Side-chain changes in an antibody Fv against a YdhG-like protein

The target is a YdhG-like domain-containing protein from Bacteroidota.

Target sequence (residues written without a prefix): MEALENYYLNKTEPNQSCLLALRSIILNQDKDINETQKWGMPCFCYKKKIFCYLWTNKKTNEPYILMVEGKLLDFPELEEGDRKKMKVLKVNPNQDLPIKTIETILQKALEFYRI

Starting Fv (heavy chain H: and light chain L:, each numbered sequentially): VH: EVQLVESGGGLVQPGGSLRLSCAASGFSFRMYDMNWVRQAPGKGLEWVGEILPKGLGYTTHYAESVKGRFTISRDDSKNSLYLQMNSLKTEDTAVYYCARLPKPGTSSRKEREKPEPWGQGTTVTVSS VL: DIVMTQTPLSLSVTPGQPASISCKSSQSLLDSRGFTYLNWVLQKPGQSPQRLIYEASNRSSGVPDRFSGSGSGTDFTLKISRVEAEDVGVYYCMQDRGLITFGQGTKLEIK

In silico complex, binder last:
């Protein structure tokens, strides 16, 4: 708990507020989503399986959501980059969040985790 | 340990104004929705309103009974929650509590498992 | 607004005996994402309120296991398997699906 709070609270604005808003959006998608940490960064699980990460770009410090099963997702907003399985949803911290788009992507991803 | 301490209560005439404060410690204040709840003498609990974190735009919501007269604000740098009460009525007489009240869907399960202490309250008396 | 209705409004219980409090909501407190937005709050005499139960059935840390919550949708129950003297106070159900609202409260007394 406190270690994750320090992760968020040690970020500068507007990245801090953006990350906290994204955290709330992710947690809101299903009662079975839980927050934990990996490598000192926020990790979200659906029940026991890692679902996504909420990280920042090393160069710009801008937030992004890293979708673990990105290869199963076909959305123009998702970028593969250098990864073959995971995909990145970049989030511009200086604009209003595209909440409906983010929720649509998250809900589609969750379908692959639900029994 | 989570602590919430309300202050600023007192005696005020109908139509007057009063500003309540809530000092928070022992948790990461800026991450949480914050709430005001009141209790009139001999009555039950009544939610007054909430203010969301900065990342959600500091959005506020109010009970209908206070909408337009009360304003909730927060100063995250001071870990402080405020309630500005204007156009006070005798029915606003109550003990006012602040509380964080983590909700499903915007907080983790670990956050919701924790004890949720409220403040001790501050008394507002509106009397002519 | 979601209206919360508690019954009974007052209980007088012999120590060691069970107690049961009912709470009904005017709308379902279960959403499509699986969250249940029902809490039980206790205010002991002379004290500030404290939450006992979150999400209908989960005890907050430090709450004795003689307290249990159950129910679904619109009908919820708080049970105390064996009432003790320290359990006196007023019990409120509280929903947080919409703008927070409380039941009227149930005053628990010892006979």
């Amino acid at each position: 708990m406190e270690a994750l709070e320090n992760y968020y609270l040690n970020k500068t604005e507007p990245n801090q507020s953006c990350l906290l808003a994204l955290r709330s959006i992710i947690l809101n998608q299903d009662k079975d989503i839980n927050e934990t940490q990996k490598w000192g960064m926020p990790c979200f699980c659906y029940k026991k399986k890692i679902f996504c990460y909420l990280w920042t770009n090393k160069k710009t410090n801008e937030p992004y959501i890293l979708m673990v099963e990105g290869k199963l997702l076909d959305f123009p907003e998702l970028e593969e980059g250098d990864r073959k399985k995971m995909k990145v949803l970049k989030v511009n911290p200086n604009q209003d969040l595209p909440i409906k788009t983010i929720e649509t992507i998250l809900q589609k991803a969750l379908e692959f985790y639900r029994i | 340990e989570v602590q919430l301490v309300e202050s600023g209560g007192g005696l005020v005439q109908p139509g007057g104004s009063l500003r309540l404060s809530c000092a928070a410690s022992g948790f990461s204040f800026r991450m949480y929705d914050m709430n005001w709840v009141r209790q009139a003498p001999g009555k039950g609990l009544e939610w007054v309103g909430e203010i969301l974190p900065k990342g959600l735009g500091y959005t506020t919501h109010y009970a209908e009974s206070v909408k337009g007269r009360f304003t909730i604000s927060r100063d995250d740098s001071k870990n402080s929650l405020y309630l500005q009460m204007n156009s006070l009525k005798t029915e606003d007489t109550a003990v006012y509590y602040c509380a964080r009240l983590p909700k499903p869907g915007t907080s983790s399960r670990k956050e919701r498992e924790k004890p949720e202490p409220w403040g001790q309250g501050t008394t507002v008396t509106v009397s002519s | 607004d979601i209206v919360m209705t508690q019954t009974p409004l007052s209980l007088s219980v012999t120590p060691g005996q069970p107690a049961s409090i009912s709470c009904k909501s005017s709308q379902s407190l279960l959403d499509s994402r699986g969250f249940t937005y029902l809490n039980w709050v206790l205010q002991k005499p002379g004290q500030s309120p404290q939450r006992l139960i979150y999400e209908a059935s989960n005890r907050s840390s430090g709450v004795p296991d003689r307290f249990s919550g159950s129910g679904s949708g619109t009908d919820f129950t708080l049970k105390i398997s064996r009432v003790e003297a320290e359990d006196v106070g007023v019990y409120y159900c509280m929903q947080d699906r919409g703008l927070i609202t409380f039941g009227q409260g149930t005053k628990l007394e010892i006979k």

Every structure described here, and every gain, loss or lack of effect, is estimated by computation rather than measured.

The first mutant, with valine in place of H:Lys114 and arginine in place of L:Phe35, is expected to have far lower affinity than the starting design, which serves as the baseline. In the baseline, H:Lys114 makes no lasting contact, whereas the L:Phe35 ring lies against Asn28, Asp30 and Lys31. The mutant cannot be placed reliably on the target. Loss of the ring is a plausible cause, but the two changes are not separated.

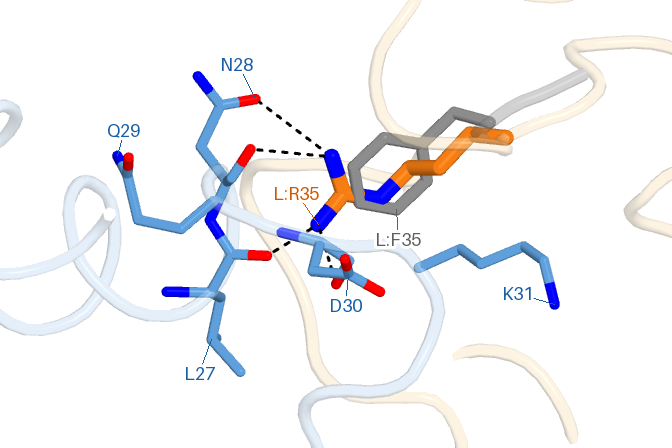
Arginine in place of L:Phe35, with the old side chain gray, the new one orange and target residues, including Asn28, Asp30 and Lys31, blue. The close-ups each come from a single predicted structure, whose polar contacts are dashed; only those that persist from model to model count as bonds in the text.

Introduced into the binder, phenylalanine in place of H:Leu56 improves predicted affinity. In this CDR-H2 position, leucine rests only on Ala21, while phenylalanine also reaches Ser24, Ile25 and Ile99. Covering more of this largely nonpolar helical surface probably explains the gain. Nearby, H:Lys54 loses its salt bridge to Glu13 but meets Ser17, and H:Arg30 gains a hydrogen bond to Gln16. This mutant becomes the baseline.

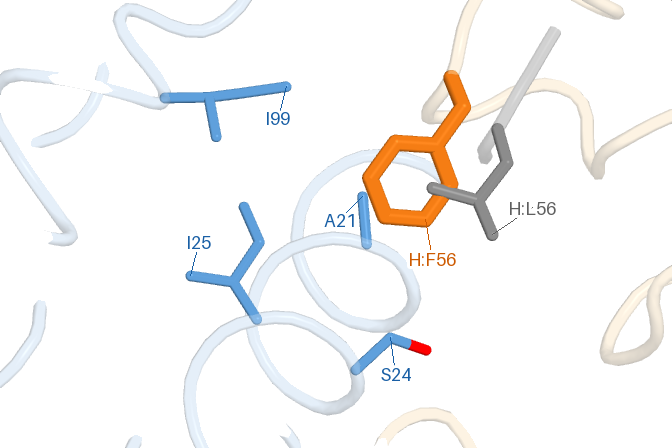
Phenylalanine in place of H:Leu56, beside Ala21, Ser24, Ile25 and Ile99.

The next change is asparagine in place of H:Asp33, and predicted binding holds. Neither side chain engages the target steadily, so removing the charge seems to matter little, although H:Met31 loses its contact with Leu9. The change is not kept.

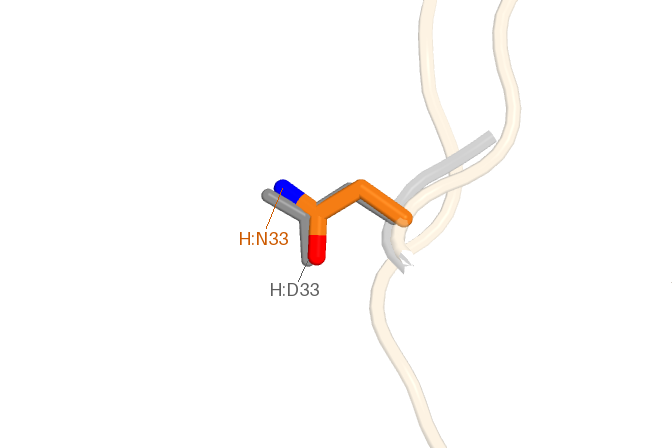
Asparagine in place of H:Asp33, with no target residue near enough to draw.

With leucine in place of L:Phe35, the target is predicted to be bound far less well than by the baseline. No dependable model of the complex emerges. Because leucine is also hydrophobic, the surface formed by Asn28, Asp30 and Lys31 appears to need something more, perhaps the broad, flat face of a ring. Phenylalanine stays.

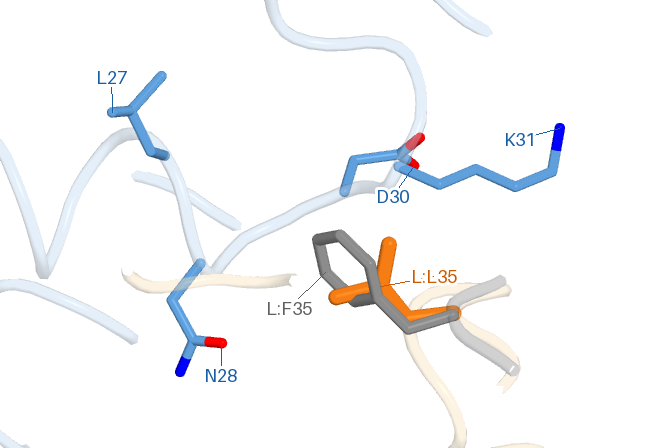
Leucine in place of L:Phe35, near Leu27, Asn28, Asp30 and Lys31.

Lysine in place of H:Gly55, compared with the baseline, produces much looser computed binding. Glycine only grazes Ser17, Ala21 and Leu97, and the position of the mutant on the target is uncertain. There may be no room for a side chain, or the loop may need a backbone shape that glycine adopts most easily. The baseline stands.

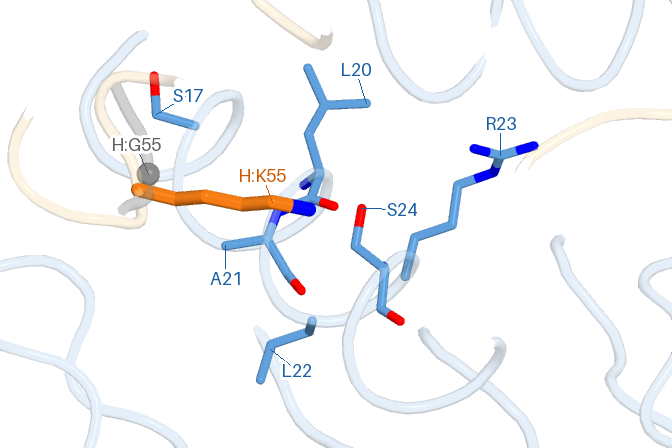
Lysine in place of H:Gly55, overlaid on the baseline's pose near Ser17, Leu20 and Ala21.

It would seem that isoleucine in place of H:Ser107 leaves predicted affinity higher. Both side chains merely brush Leu27 from CDR-H3. A nonpolar group is a reasonable neighbor for leucine, but the contacts do not explain the gain. The change joins H:Phe56 in the baseline.

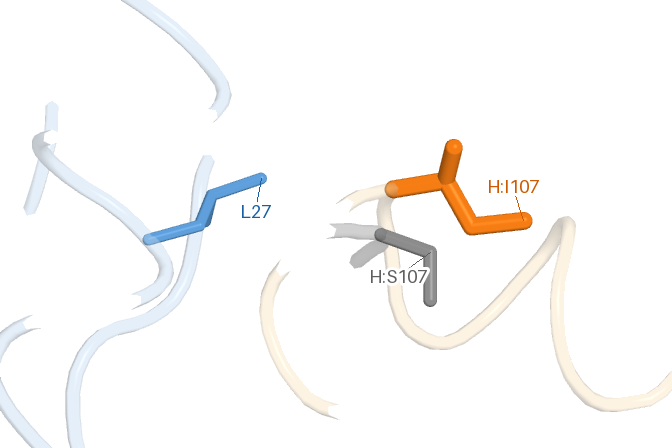
Isoleucine in place of H:Ser107, beside Leu27.

Leucine in place of L:Arg33 is expected to lower affinity sharply. This CDR-L1 arginine forms hydrogen bonds with Asn28, including its backbone, and a salt bridge with Glu103. Leucine preserves the packing against Gln29 and the main-chain hydrogen bond with Lys31, but its side chain has neither charge nor hydrogen-bond donors. The missing links to Asn28 and Glu103 probably account for the loss, and arginine is retained.

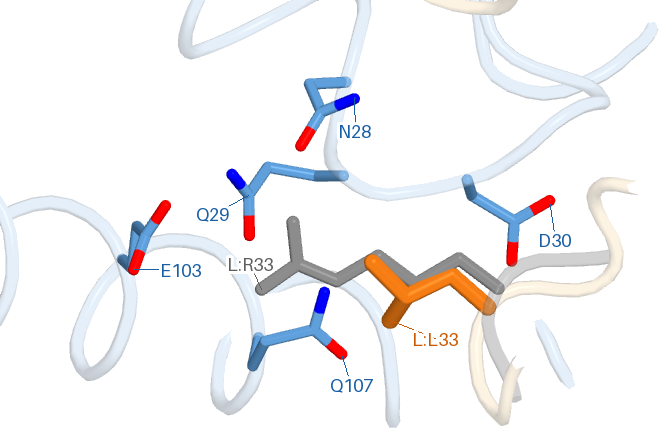
Leucine in place of L:Arg33, near Asn28, Gln29 and Glu103.

Introduced together, leucine in place of H:Arg30 and isoleucine in place of H:Pro53 give improved predicted affinity. H:Leu30 gives up arginine's salt bridge to Glu13 and hydrogen bond to Gln16, and settles against Leu9. H:Ile53 reaches Leu20, where proline has no steady contact. Meanwhile H:Lys54 regains its salt bridge to Glu13, and the H:Thr106 backbone loses a hydrogen bond to Ser24. The added nonpolar packing may outweigh the lost bonds, though neither change can be credited alone. Both enter the baseline.

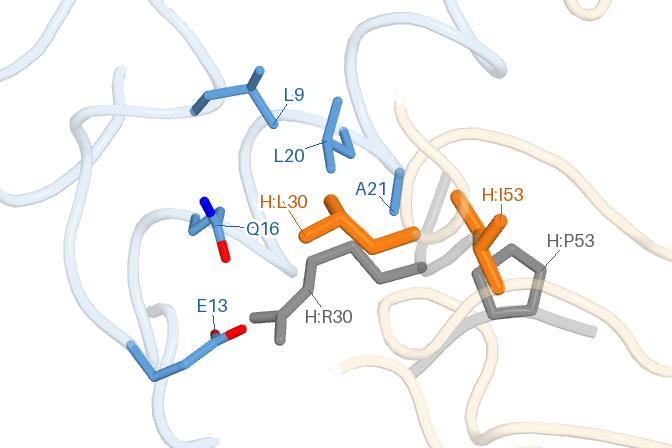
Leucine in place of H:Arg30 and isoleucine in place of H:Pro53, with Leu9, Glu13, Gln16 and Leu20.

For valine in place of H:Leu30, modelled binding holds. The shorter side chain only skims Leu9, Gln16 and Leu20, which suggests that close packing on Leu9 from this position is dispensable. The baseline keeps leucine.

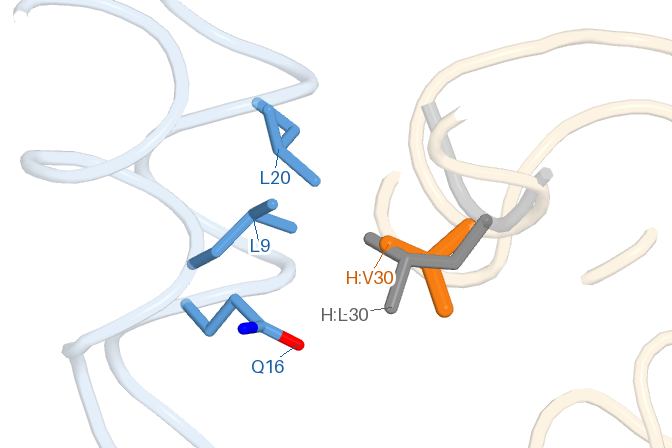
Valine in place of H:Leu30, near Leu9, Gln16 and Leu20.

With arginine in place of H:Leu30 and glutamate in place of H:Lys114, the target is expected to be bound about as well as by the baseline. Arginine maintains contact with Leu9 and adds a hydrogen bond to Gln16. The salt bridges from H:Lys114 to Glu2 and from H:Lys54 to Glu13 disappear, as does the hydrogen bond from H:Arg109 to Asn34, and H:Glu111 approaches the like charge of Glu35. These polar contacts either count for little or are offset by the new bond. Neither change is kept.

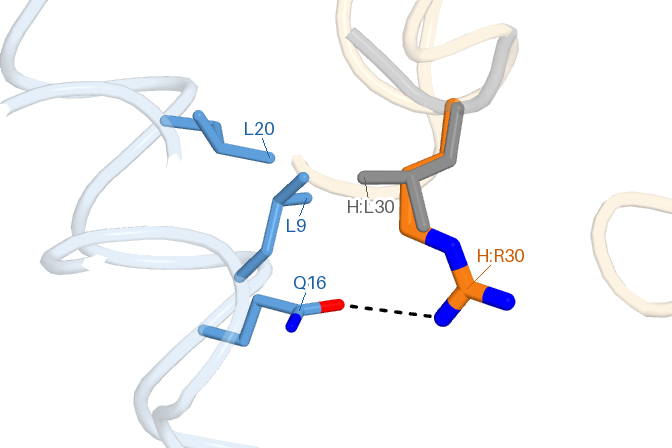
Arginine in place of H:Leu30, near Leu9, Gln16 and Leu20.

Glutamate in place of H:Lys110, compared with the baseline, produces roughly equivalent predicted binding. Neither residue has a stable partner on the target, which probably explains why reversing the charge is tolerated. The adjacent H:Arg109 rearranges its contacts but stays on Asn34. The baseline is unchanged.

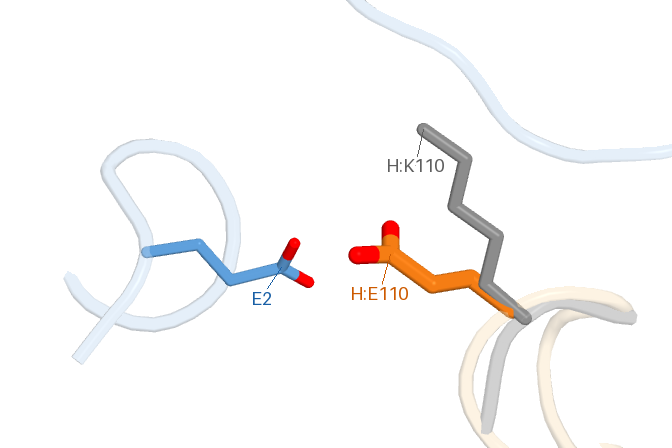
Glutamate in place of H:Lys110, with Glu2.

Glycine in place of H:Thr106, together with aspartate in place of H:Glu113, seems to leave computed affinity where it was. Threonine lightly touches Arg23, Ser24 and Leu27, and glycine only Ser24, while neither acid at H:113 holds a contact. Little appears to be at stake, even though L:Arg33 loses one of its hydrogen bonds to Asn28. The pair is not carried forward.

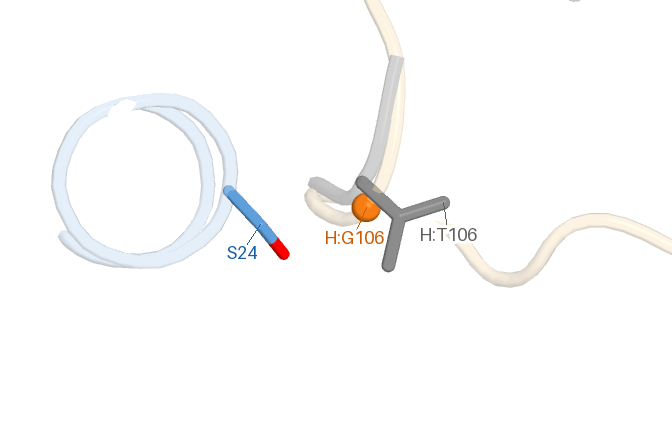
Glycine in place of H:Thr106, beside Ser24.

Methionine in place of H:Ile53 and isoleucine in place of L:Phe35 are together expected to lower affinity greatly. Methionine still lies against Leu20, but L:Ile35 keeps only Lys31 of the ring's partners. Elsewhere, H:Lys54 shifts its packing from Glu13 and Ser17 to Leu20 and bonds to Gln16, H:Phe56 loses Ile25, and H:Met31 gains Tyr8. Either change could contribute to the drop, and both are set aside.

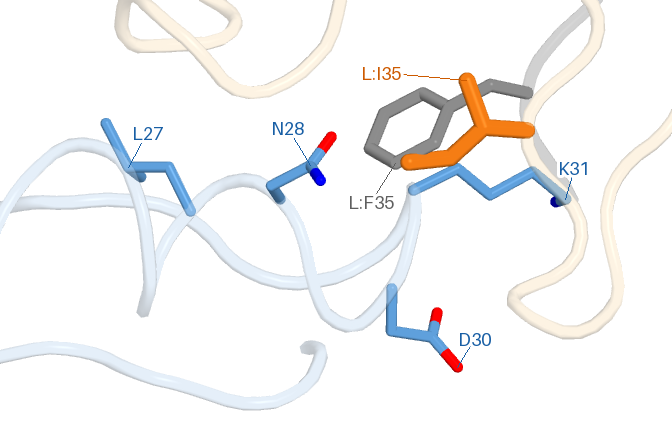
Isoleucine in place of L:Phe35 in the double mutant, near Asn28, Asp30 and Lys31.

Introduced alone, isoleucine in place of L:Phe35 severely compromises predicted affinity. Packing from this position against Asn28 and Asp30 is again lost, and new packing of L:Arg33 against Asn28 does not compensate. The branched side chain apparently cannot span the surface that the ring covers. This change is enough for a large loss, so the effect of methionine at H:53 remains unknown. The baseline keeps phenylalanine.

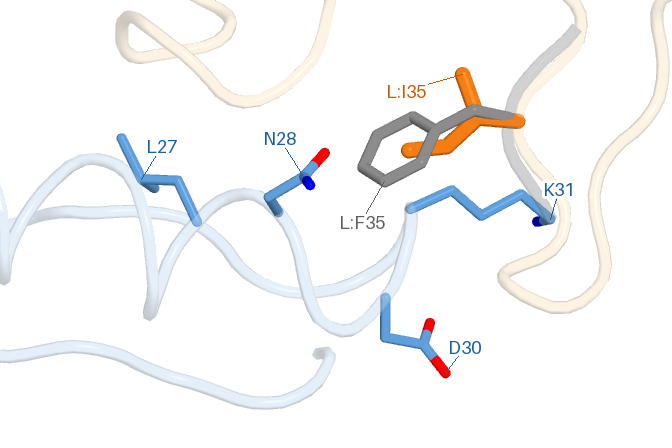
Isoleucine in place of L:Phe35, near Leu27, Asn28, Asp30 and Lys31.

When the change is aspartate in place of H:Gly55, modelled binding worsens greatly. Aspartate makes more contact than glycine, pressing against Ser17, Leu20 and Ala21 and hydrogen bonding to the Ala21 backbone. However, H:Ile53 leaves Leu20, and H:Lys54 no longer lies against Glu13 and Ser17. The added side chain seems to displace its neighbors, so new contacts need not mean a better fit. Glycine stays.

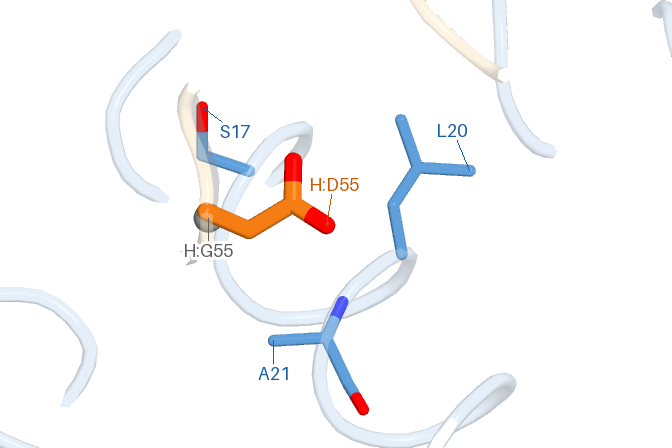
Aspartate in place of H:Gly55, beside Ser17, Leu20 and Ala21.

With arginine in place of H:Gly55 and lysine in place of H:Arg109, the target is predicted to be bound far more weakly than by the baseline. H:Lys109 touches Asn34 without the former hydrogen bond. H:Arg55 rests on Ala21, while H:Ile53 loses Leu20 and H:Lys54 loses both its packing and its salt bridge with Glu13. The changes are not separated, but losses with either charge at H:55 point to crowding or loop shape. Neither is kept.

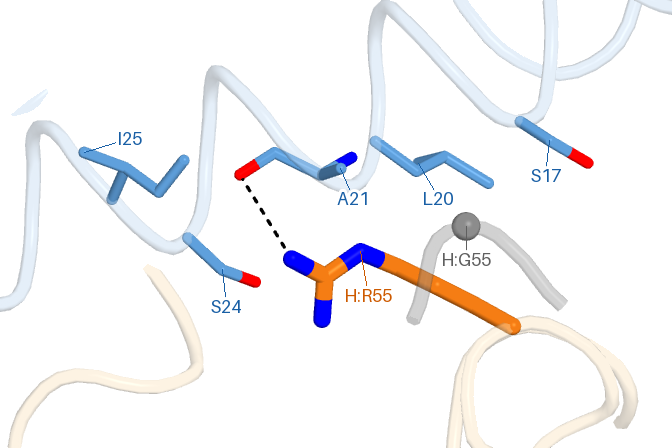
Arginine in place of H:Gly55, near Ser17, Leu20, Ala21 and Ser24.

The best design overall carries H:Leu30, H:Ile53, H:Phe56 and H:Ile107. Its interface is modelled with confidence, and it is predicted to bind far better than the starting design.

Final sequence: VH: EVQLVESGGGLVQPGGSLRLSCAASGFSFLMYDMNWVRQAPGKGLEWVGEILIKGFGYTTHYAESVKGRFTISRDDSKNSLYLQMNSLKTEDTAVYYCARLPKPGTISRKEREKPEPWGQGTTVTVSS VL: DIVMTQTPLSLSVTPGQPASISCKSSQSLLDSRGFTYLNWVLQKPGQSPQRLIYEASNRSSGVPDRFSGSGSGTDFTLKISRVEAEDVGVYYCMQDRGLITFGQGTKLEIK

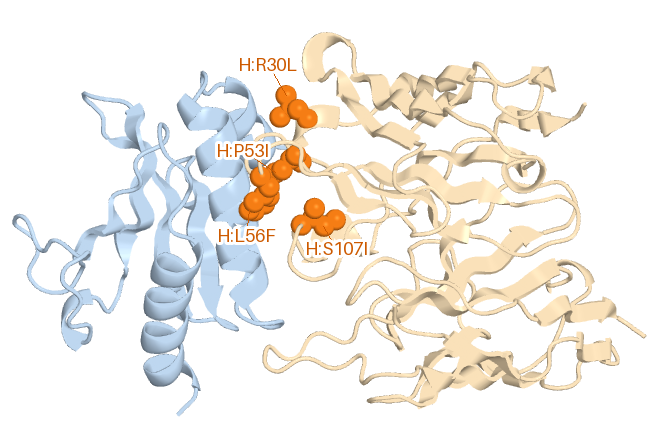
The final complex, with the target pale blue, the binder pale orange and side chains that differ from the start as orange spheres.

Against this target, the predictions favor two main areas of contact. On the light chain, they favor arginine at L:33 to reach Asn28 and Glu103, and an aromatic ring at L:35 across Asn28, Asp30 and Lys31. On the heavy chain, they favor nonpolar coverage of the target helices: phenylalanine at H:56 over Ala21, Ile25 and Ile99, and probably isoleucine at H:53 on Leu20, with glycine kept at H:55. Isoleucine is also preferred to serine at H:107, for reasons that remain unclear.

The modelled interface further includes H:Ser28 and H:Met31 on Glu5 and Leu9, the H:Gly105 backbone on Asn28, and H:Glu111 paired with Arg23, although no mutant tests these positions. H:30, H:33, H:106, H:110, H:113 and H:114 tolerate the alternatives tried. The predictions argue against replacing the L:35 ring with an aliphatic or charged group, stripping the polar end from L:Arg33, or placing a charged side chain at H:55.